Side-chain changes in a minibinder directed at a nuclear transport factor 2 family protein

The site posed a problem of mixed chemistry. On the target, a nuclear transport factor 2 family protein from Pseudomonadota, methionine, leucine and valine side chains lay close to arginines and lysines, across both helices and strands. A binder had to cover nonpolar surface without leaving the neighbouring charges deprived of water or a partner.

The target sequence was: MKKVILAVAVLMSSISHASENAKSFFDEYTKLGSNFDVKVASLYANDAKIHSYRVYPHGTERQMEITGEQWKVLVQRVMPLAKMKNDKSTFKNIAIKPEGNGYKIKAHRFSEKKCYTDKGYYMLLKRTEKGQLEIVEEYMETQPQSDC

The starting design, a 93-residue minibinder, was: GKYTPELIDILKILYYAKIYYKKKNKEIYENLKSEINKVASEKEYKKLIKDEAPDEDELKGKKVKFEGYLYNIPKIDAEDLIWIKKKLLQENQ

The predicted pose of the binder on its target:
């Protein structure tokens, strides 16, 4: 009886802690991003798939993909431009689900600068050998040149 | 010549963006200047675009068409610049 009760409590605590770990990760991600901090790129695996889908007026569609390694270089040029424009996002309807040994985070991403909502945003987290979470995939649906 | 109409439009976008940021952000300005200079000297691209120094008021509404999209110079974002630079490398082959 006592060993069964203890095992259930440990299992339930582990599941809750794991969900809070992914939530804390995402909070750090959004804090670094909103501060235009280049250290946000350190949250990505080098082989991470970072991709976006962008639809232009007249129906032209564009998909872009970079690796986490490319992002770690590009972030140095991206953040000065984003900071100058105050180009940042806020996230609502955040849903975190276990996936493999990590998590999938879905959210509605609102572009503060362009006033559009990306309802297709997701982030895929996996654990490193040391048990730390890192981004292995991130997807955005972006829009060109819109304004509030 | 050696500059296709497409390459000229790409250079126009980058040049106008560079000038737009000249007084607004030195780091952005220098990055854009460096990217252009990999392909053409300042003398060359000024000659190609025939619009050597648009004033700031002109740039606030300046648009350049490329690949079916009308790039509004003040509104160009990082994703636009990544795409434009990718195309620059392709057209400069």
């Amino acid at each position: 009886m006592k060993k069964v009760i203890l095992a259930v409590a440990v299992l339930m605590s582990s599941i809750s802690h794991a969900s809070e770990n992914a939530k804390s990760f995402f909070d750090e991600y959004t804090k670094l991003g909103s501060n235009f901090d280049v250290k946000v790129a350190s949250l990505y695996a080098n082989d991470a798939k970072i991709h976006s889908y962008r639809v232009y007026p007249h129906g032209t569609e564009r998909q872009m993909e970079i690796t986490g390694e490319q992002w770690k270089v590009l972030v140095q040029r991206v953040m000065p431009l984003a900071k100058m424009k105050n180009d940042k996002s806020t996230f609502k309807n955040i849903a975190i689900k276990p996936e493999g040994n990590g998590y999938k985070i879905k959210a509605h991403r609102f572009s503060e600068k362009k006033c559009y909502t990306d309802k297709g945003y997701y982030m895929l987290l996996k654990r490193t050998e040391k048990g730390q979470l890192e981004i292995v995939e991130e997807y955005m649906e972006t829009q060109p040149q819109s304004d509030c | 010549g050696k500059y296709t109409p497409e390459l000229i439009d790409i250079l126009k976008i980058l040049y106008y963006a560079k000038i737009y940021y000249k007084k607004k952000n030195k780091e952005i300005y220098e990055n854009l200047k460096s990217e252009i200079n990999k392909v053409a000297s300042e003398k060359e691209y000024k000659k190609l675009i025939k619009d050597e120094a648009p004033d700031e008021d002109e740039l606030k509404g300046k648009k350049v068409k490329f690949e079916g999209y009308l790039y509004n110079i003040p509104k160009i974002d990082a994703e636009d610049l990544i795409w434009i630079k990718k195309k620059l490398l392709q057209e400069n082959q």

All structures and binding outcomes described here were computed, not measured. A script chose the changes, all of them in the binder. Each variant was built on and compared with the current lead, initially the starting design.

When the binder took on p.Glu42Gly + p.Gly61Lys, the predicted result was a large loss of binding. Neither position, in the third and fourth helices respectively, had touched the target consistently, and the variant could not be placed reliably. The contacts did not explain the loss. An effect on the binder's own fold was possible, since glycine tends to destabilize helices.

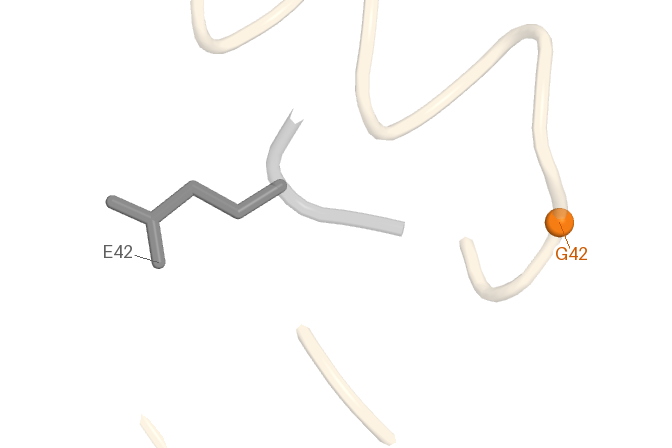
Close-up of p.Glu42Gly overlaid on the earlier pose, with the old side chain gray and the new one orange; target residues, otherwise blue, were too distant to draw. Here and below, any dashes link polar atoms that lie close in one sampled model; the description keeps to bonds found in a majority of the models.

With regard to p.Ala78Met + p.Trp83Ala, predicted binding suffered greatly. In the binder's fifth helix, Ala78 had rested against target Val78, and Trp83 had covered target Arg62 and Met64. No dependable complex emerged for the variant. Methionine may have crowded a small space, or alanine may have left the strand surface uncovered, and the pair was discarded.

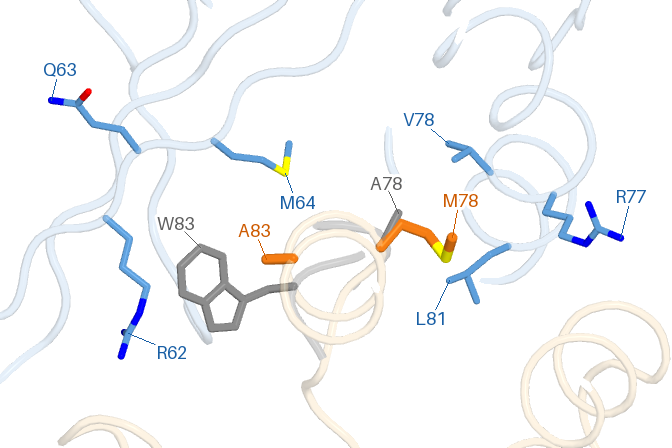
The changes p.Ala78Met + p.Trp83Ala beside target Arg62, Met64, Val78 and Leu81.

With p.Ala78Tyr + p.Trp83Gln in place, the binder was predicted to fall far short of the current lead. Its position on the target was again uncertain. Tyrosine added bulk where alanine had met target Val78, while glutamine lacked the broad ring that had lain on target Arg62 and Met64. The same two explanations applied and could not be separated.

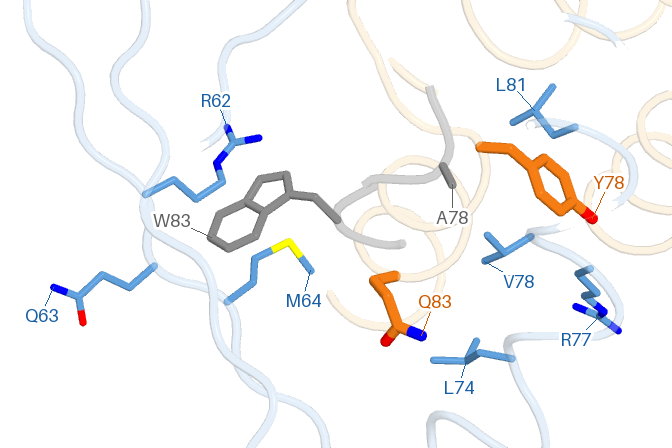
The changes p.Ala78Tyr + p.Trp83Gln overlaid on the earlier pose, near target Arg62, Met64, Leu74 and Val78.

The variant p.Lys75Arg + p.Ile76Ser registered a large regression in predicted binding. In the loop preceding the fifth helix, binder Lys75 had touched target Gln145 and paired with target Asp147, and binder Ile76 had made a backbone hydrogen bond to target Lys85. Arginine retained the charge and serine could form the same backbone bond, so these contacts did not readily explain why no reliable arrangement was found.

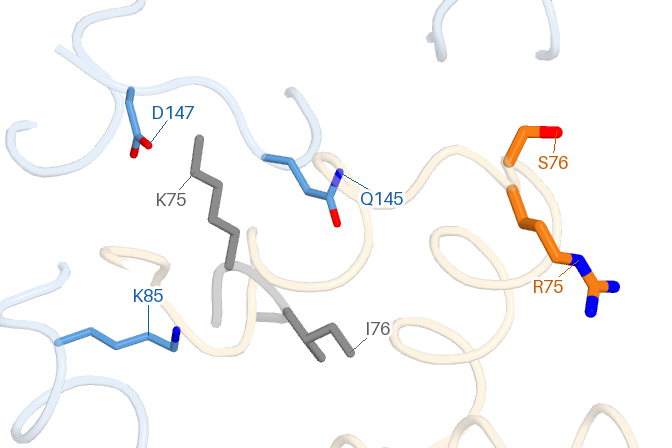
The changes p.Lys75Arg + p.Ile76Ser overlaid on the earlier pose, with target Lys85, Gln145 and Asp147.

In the mutant p.Ile28Leu + p.Glu79Arg, modelled binding was sharply diminished. Binder Ile28, in the second helix, had nestled against target Pro80, Leu81 and Met84. Binder Glu79, in the fifth, had formed hydrogen bonds to target Ser52 and Thr142 and a salt bridge to target Arg54. The variant had no well-defined placement. Reversing a charge beside an arginine seemed the likelier cause, although the leucine was not tested alone.

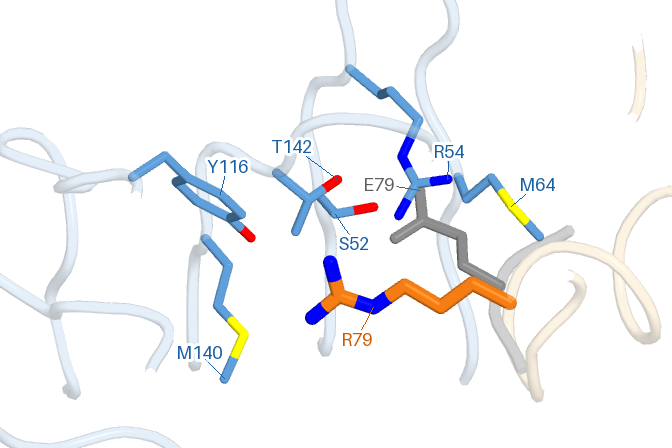
The change p.Glu79Arg overlaid on the earlier pose, among target Ser52, Arg54, Met64 and Thr142.

When the binder took on p.Tyr69His + p.Ile82Leu, the predicted result was an improvement in binding. In the binder's second strand, Tyr69 had touched target Tyr56, Pro57, Pro144 and Gln145, hydrogen-bonding to the last; the smaller histidine lay against target Tyr56 and Thr60. In the fifth helix, binder Leu82 kept isoleucine's contacts with target Met64 and Leu74 and also reached target Ile66, Trp71 and Val78. Leucine branches farther from the backbone, which may have fitted this nonpolar patch better, though neither change was isolated. The salt bridge to target Arg62 from binder Glu67 also gave way to one from binder Glu79. This variant replaced the starting design as the current lead.

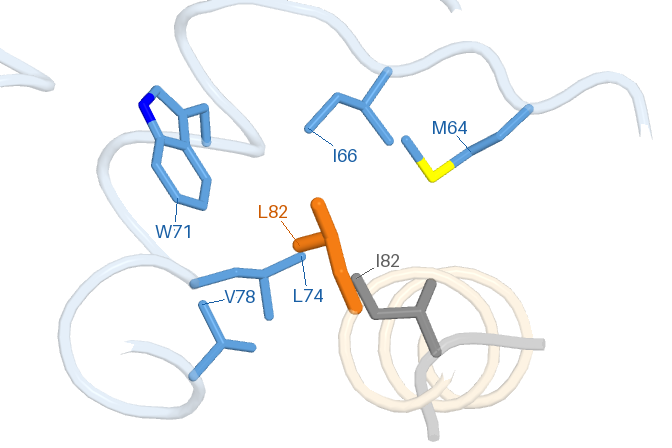
The change p.Ile82Leu among target Met64, Ile66, Trp71, Leu74 and Val78.

As for p.Leu81Lys + p.Leu82Val, predicted binding suffered heavily. Binder Leu81 had leaned on target Val78 and Leu81, whereas lysine found no steady partner. Valine at binder position 82 retained target Met64 and Leu74 but no longer reached target Ile66, Trp71 or Val78. Both changes withdrew nonpolar contact from the fifth helix, a plausible reason for the loss, and neither was kept.

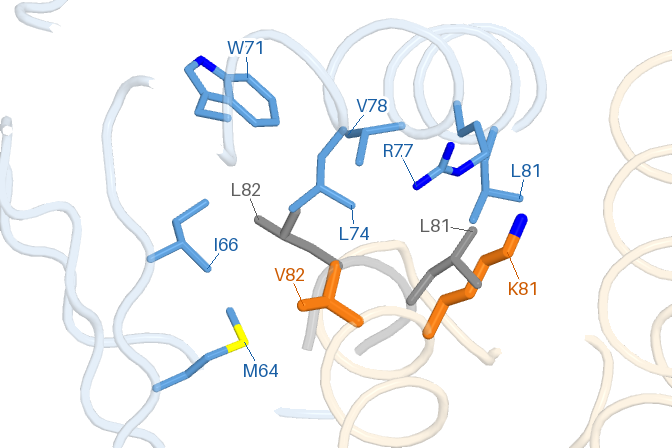
The changes p.Leu81Lys + p.Leu82Val facing target Met64, Ile66, Trp71, Leu74, Val78 and Leu81.

With p.Asn31Asp + p.His69Tyr in place, the binder was predicted to underperform the current lead by a wide margin. In the second helix, binder Asp31 lay against target Arg77 as asparagine had, without gaining a salt bridge. The restored tyrosine recovered its contacts with target Pro57, Pro144 and Gln145. However, binder Asp80 lost its hydrogen bond to target Tyr56, and binder Glu79 lost contact with target Met64. Gains at one position may thus have come at a cost nearby, although either change could have been responsible.

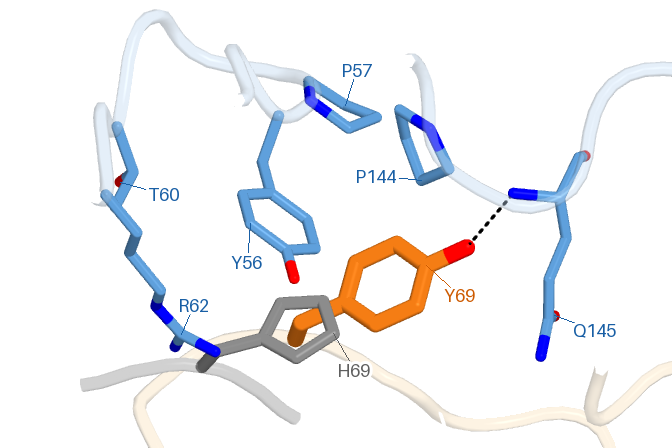
The change p.His69Tyr beside target Tyr56, Pro57, Thr60, Pro144 and Gln145.

The variant p.Pro74Gln + p.Leu81Asn marked a steep regression in computed binding. Binder Pro74, in the loop, had made a backbone hydrogen bond to target Lys85, and binder Leu81 had covered nonpolar residues of the target helix. No trustworthy complex was obtained. A looser loop or a polar amide facing target Val78 and Leu81 could each have contributed.

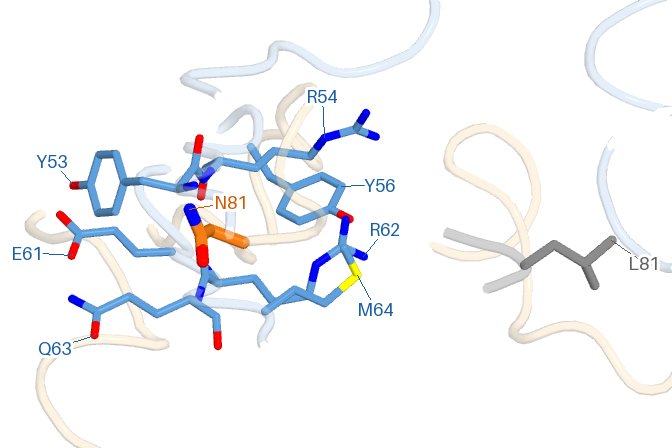
The change p.Leu81Asn overlaid on the earlier pose, with target Arg54, Tyr56, Arg62 and Met64.

In the mutant p.Asn31Ala + p.Pro74Glu, predicted binding was greatly diminished. Binder Ala31 only grazed target Arg77, against which asparagine had rested, while binder Glu74 preserved the backbone bond to target Lys85. Some contacts appeared, including a salt bridge from binder Lys75 to target Asp147, but binder Asn25 and Ile28 both left target Met84, and binder Glu79 lost target Arg62. This suggested a less favourable seating of the binder as a whole.

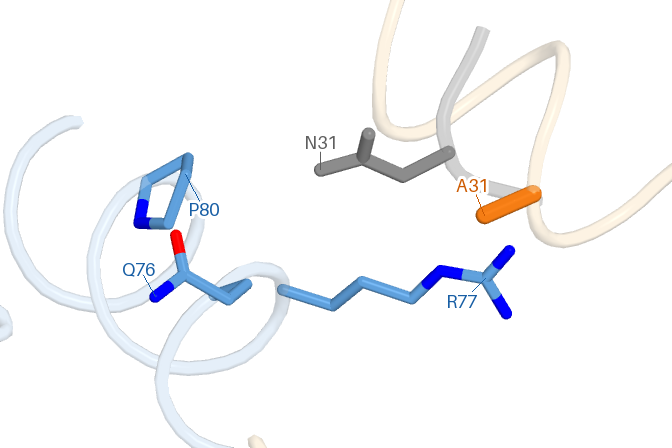
The change p.Asn31Ala near target Gln76, Arg77 and Pro80.

When the binder took on p.Glu27Asp + p.Lys86Asn, the expected result was a large loss of binding. Binder Glu27, in the second helix, had touched target Pro80, but aspartate made no lasting contact. Binder Lys86, in the fifth, had lain along target Ile66 and hydrogen-bonded to the backbone of target Glu65; asparagine merely brushed target Met64. Salt bridges from binder Glu79 and Asp80 to target Arg62 also disappeared. Both replacements were shorter, so reach may have mattered.

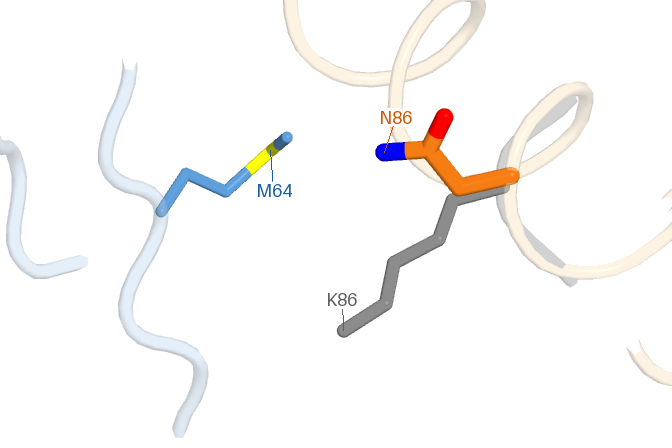
The change p.Lys86Asn near target Met64, with the old binder overlaid on the new pose.

With regard to p.His69Trp + p.Lys75Leu, predicted binding suffered severely. Binder His69 had sat against target Tyr56 and Thr60, whereas binder Lys75 made only glancing contact in the current lead. The variant could not be positioned with confidence. Tryptophan may have been too bulky for the histidine's place, or leucine may have disturbed the loop.

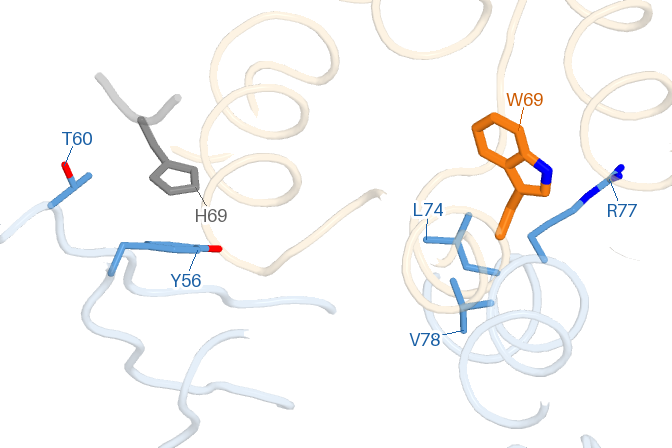
The change p.His69Trp overlaid on the earlier pose, with target Tyr56, Thr60, Leu74, Arg77 and Val78.

With p.Asp77Pro + p.Lys85Gly in place, the binder trailed far behind the current lead in predicted binding. Binder Asp77, in the loop, had formed salt bridges with target Arg54 and Lys114, despite lying near target Asp87. Binder Lys85 had rested on target Arg77 and hydrogen-bonded to its backbone. No credible arrangement remained, perhaps because proline removed the bridging charge or glycine loosened the fifth helix.

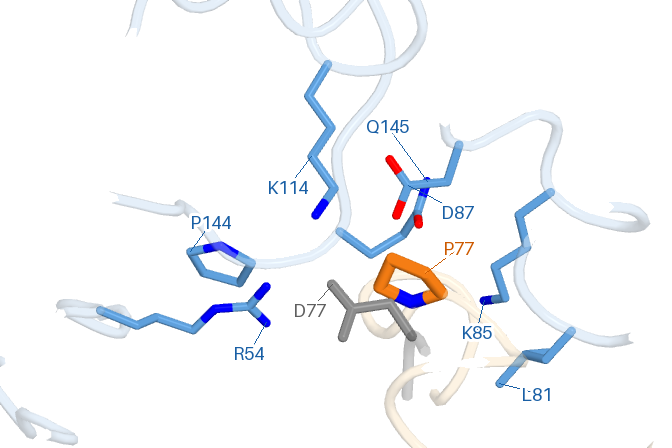
The change p.Asp77Pro overlaid on the earlier pose, among target Arg54, Lys85, Asp87 and Lys114.

The variant p.Ile76Ser + p.Trp83Arg showed a large predicted regression from the current lead. Binder Ile76 had supplied a backbone bond to target Lys85, and binder Trp83 had covered target Arg62 and Met64; the new contacts could not be established. Arginine would have set one positive charge beside another. Both positions had also been altered in earlier unfavourable variants, so the cause remained ambiguous.

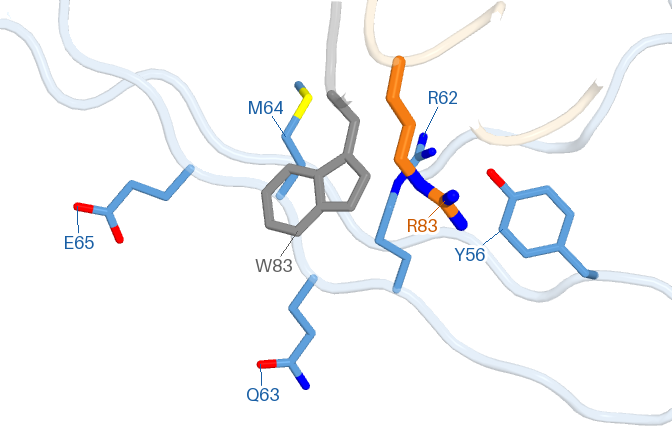
The change p.Trp83Arg overlaid on the earlier pose, with target Tyr56, Arg62, Met64 and Glu65.

In the mutant p.Ala78Gly + p.Lys85Leu, predicted binding was enhanced. Binder Ala78 had touched target Ala82 in the current lead, while glycine only skimmed target Val78 and Leu81. Binder Leu85 gave up lysine's hydrogen bond but stayed against target Arg77 and added target Leu74. Binder Leu89 also reached target Leu74, binder Lys86 met target Gln70, and binder Tyr21 hydrogen-bonded to target Lys85, although binder Leu81 lost target Val78. Exchanging a positive charge beside an arginine for nonpolar contact plausibly helped, and glycine may have let the helix settle differently. Their contributions were not separated, and both were carried into the current lead.

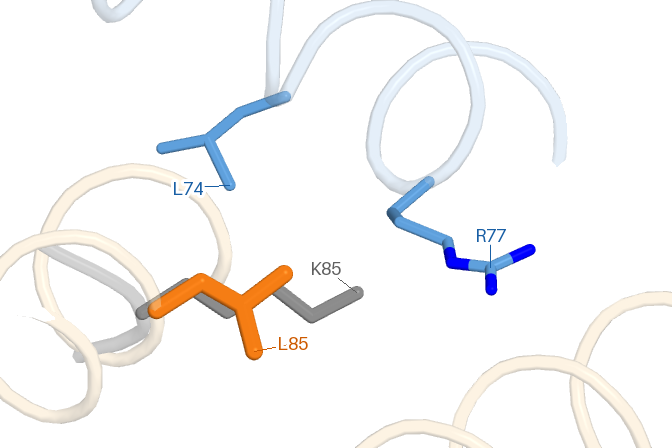
The change p.Lys85Leu against target Leu74 and Arg77.

When the binder took on p.Tyr71Glu + p.Lys75Gly, the predicted result was a large loss of binding. Binder Tyr71, in the second strand, had hydrogen-bonded to target Arg62, while binder Lys75 had scarcely met the target. Although glutamate can pair with arginine, no reliable complex resulted. It may have lacked tyrosine's reach, or glycine may have made the loop too flexible.

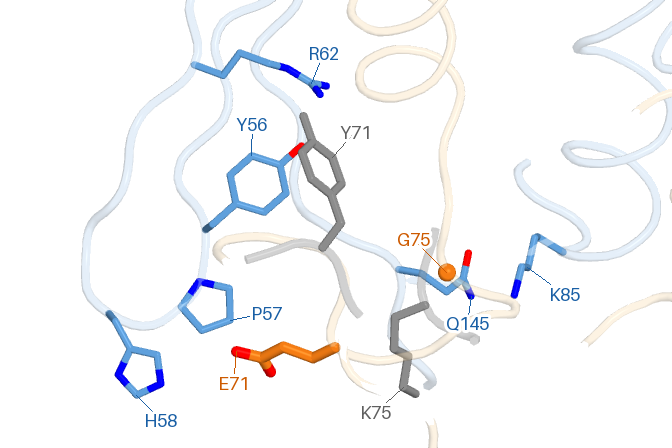
The changes p.Tyr71Glu + p.Lys75Gly overlaid on the earlier pose, with target Tyr56, Arg62, Lys85 and Gln145.

The best design overall carried p.Tyr69His + p.Ala78Gly + p.Ile82Leu + p.Lys85Leu. Its interface was modelled with confidence, and its predicted binding was far better than that of the starting design.

Its sequence was: GKYTPELIDILKILYYAKIYYKKKNKEIYENLKSEINKVASEKEYKKLIKDEAPDEDELKGKKVKFEGHLYNIPKIDGEDLLWILKKLLQENQ

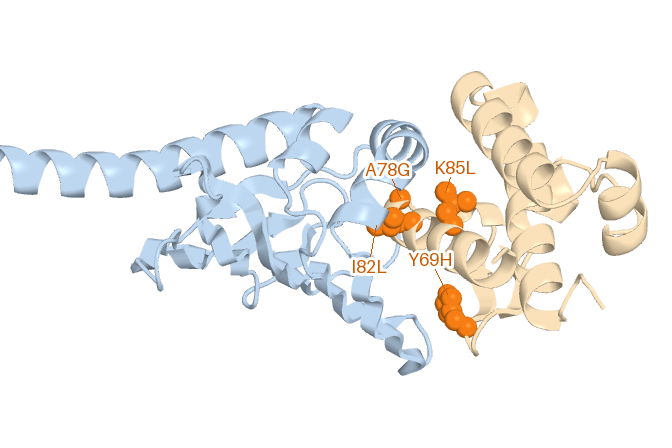
The whole final complex, with the target pale blue, the binder pale orange and the side chains that differ from the start as orange spheres.

Because changes came in pairs, preferences at single positions remained inferences. The predictions favoured a fifth helix with leucines at binder positions 81, 82, 85 and 89, facing the nonpolar surface around target Met64, Leu74, Val78 and Leu81, together with tryptophan at binder position 83 over target Arg62 and Met64 and a very small residue at binder position 78. Alongside these, they favoured the acidic binder residues Asp77, Glu79 and Asp80, which answered target Arg54, Arg62 and Lys114. Around this centre, binder Tyr21, Glu27, Ile28, Asn31 and Glu35 lined the target helix from Arg77 to Lys85, binder His69 and Tyr71 met target Tyr56 and Arg62, and the long binder Lys86 reached the backbone of target Glu65. The predictions argued against positive charges facing the target's arginines, bulky residues at binder positions 69 and 78, polar or smaller replacements at binder positions 81 to 83, and shortened side chains at the rim. They also advised caution in the binder loop from Pro74 to Asp77, since every variant that altered it fared much worse.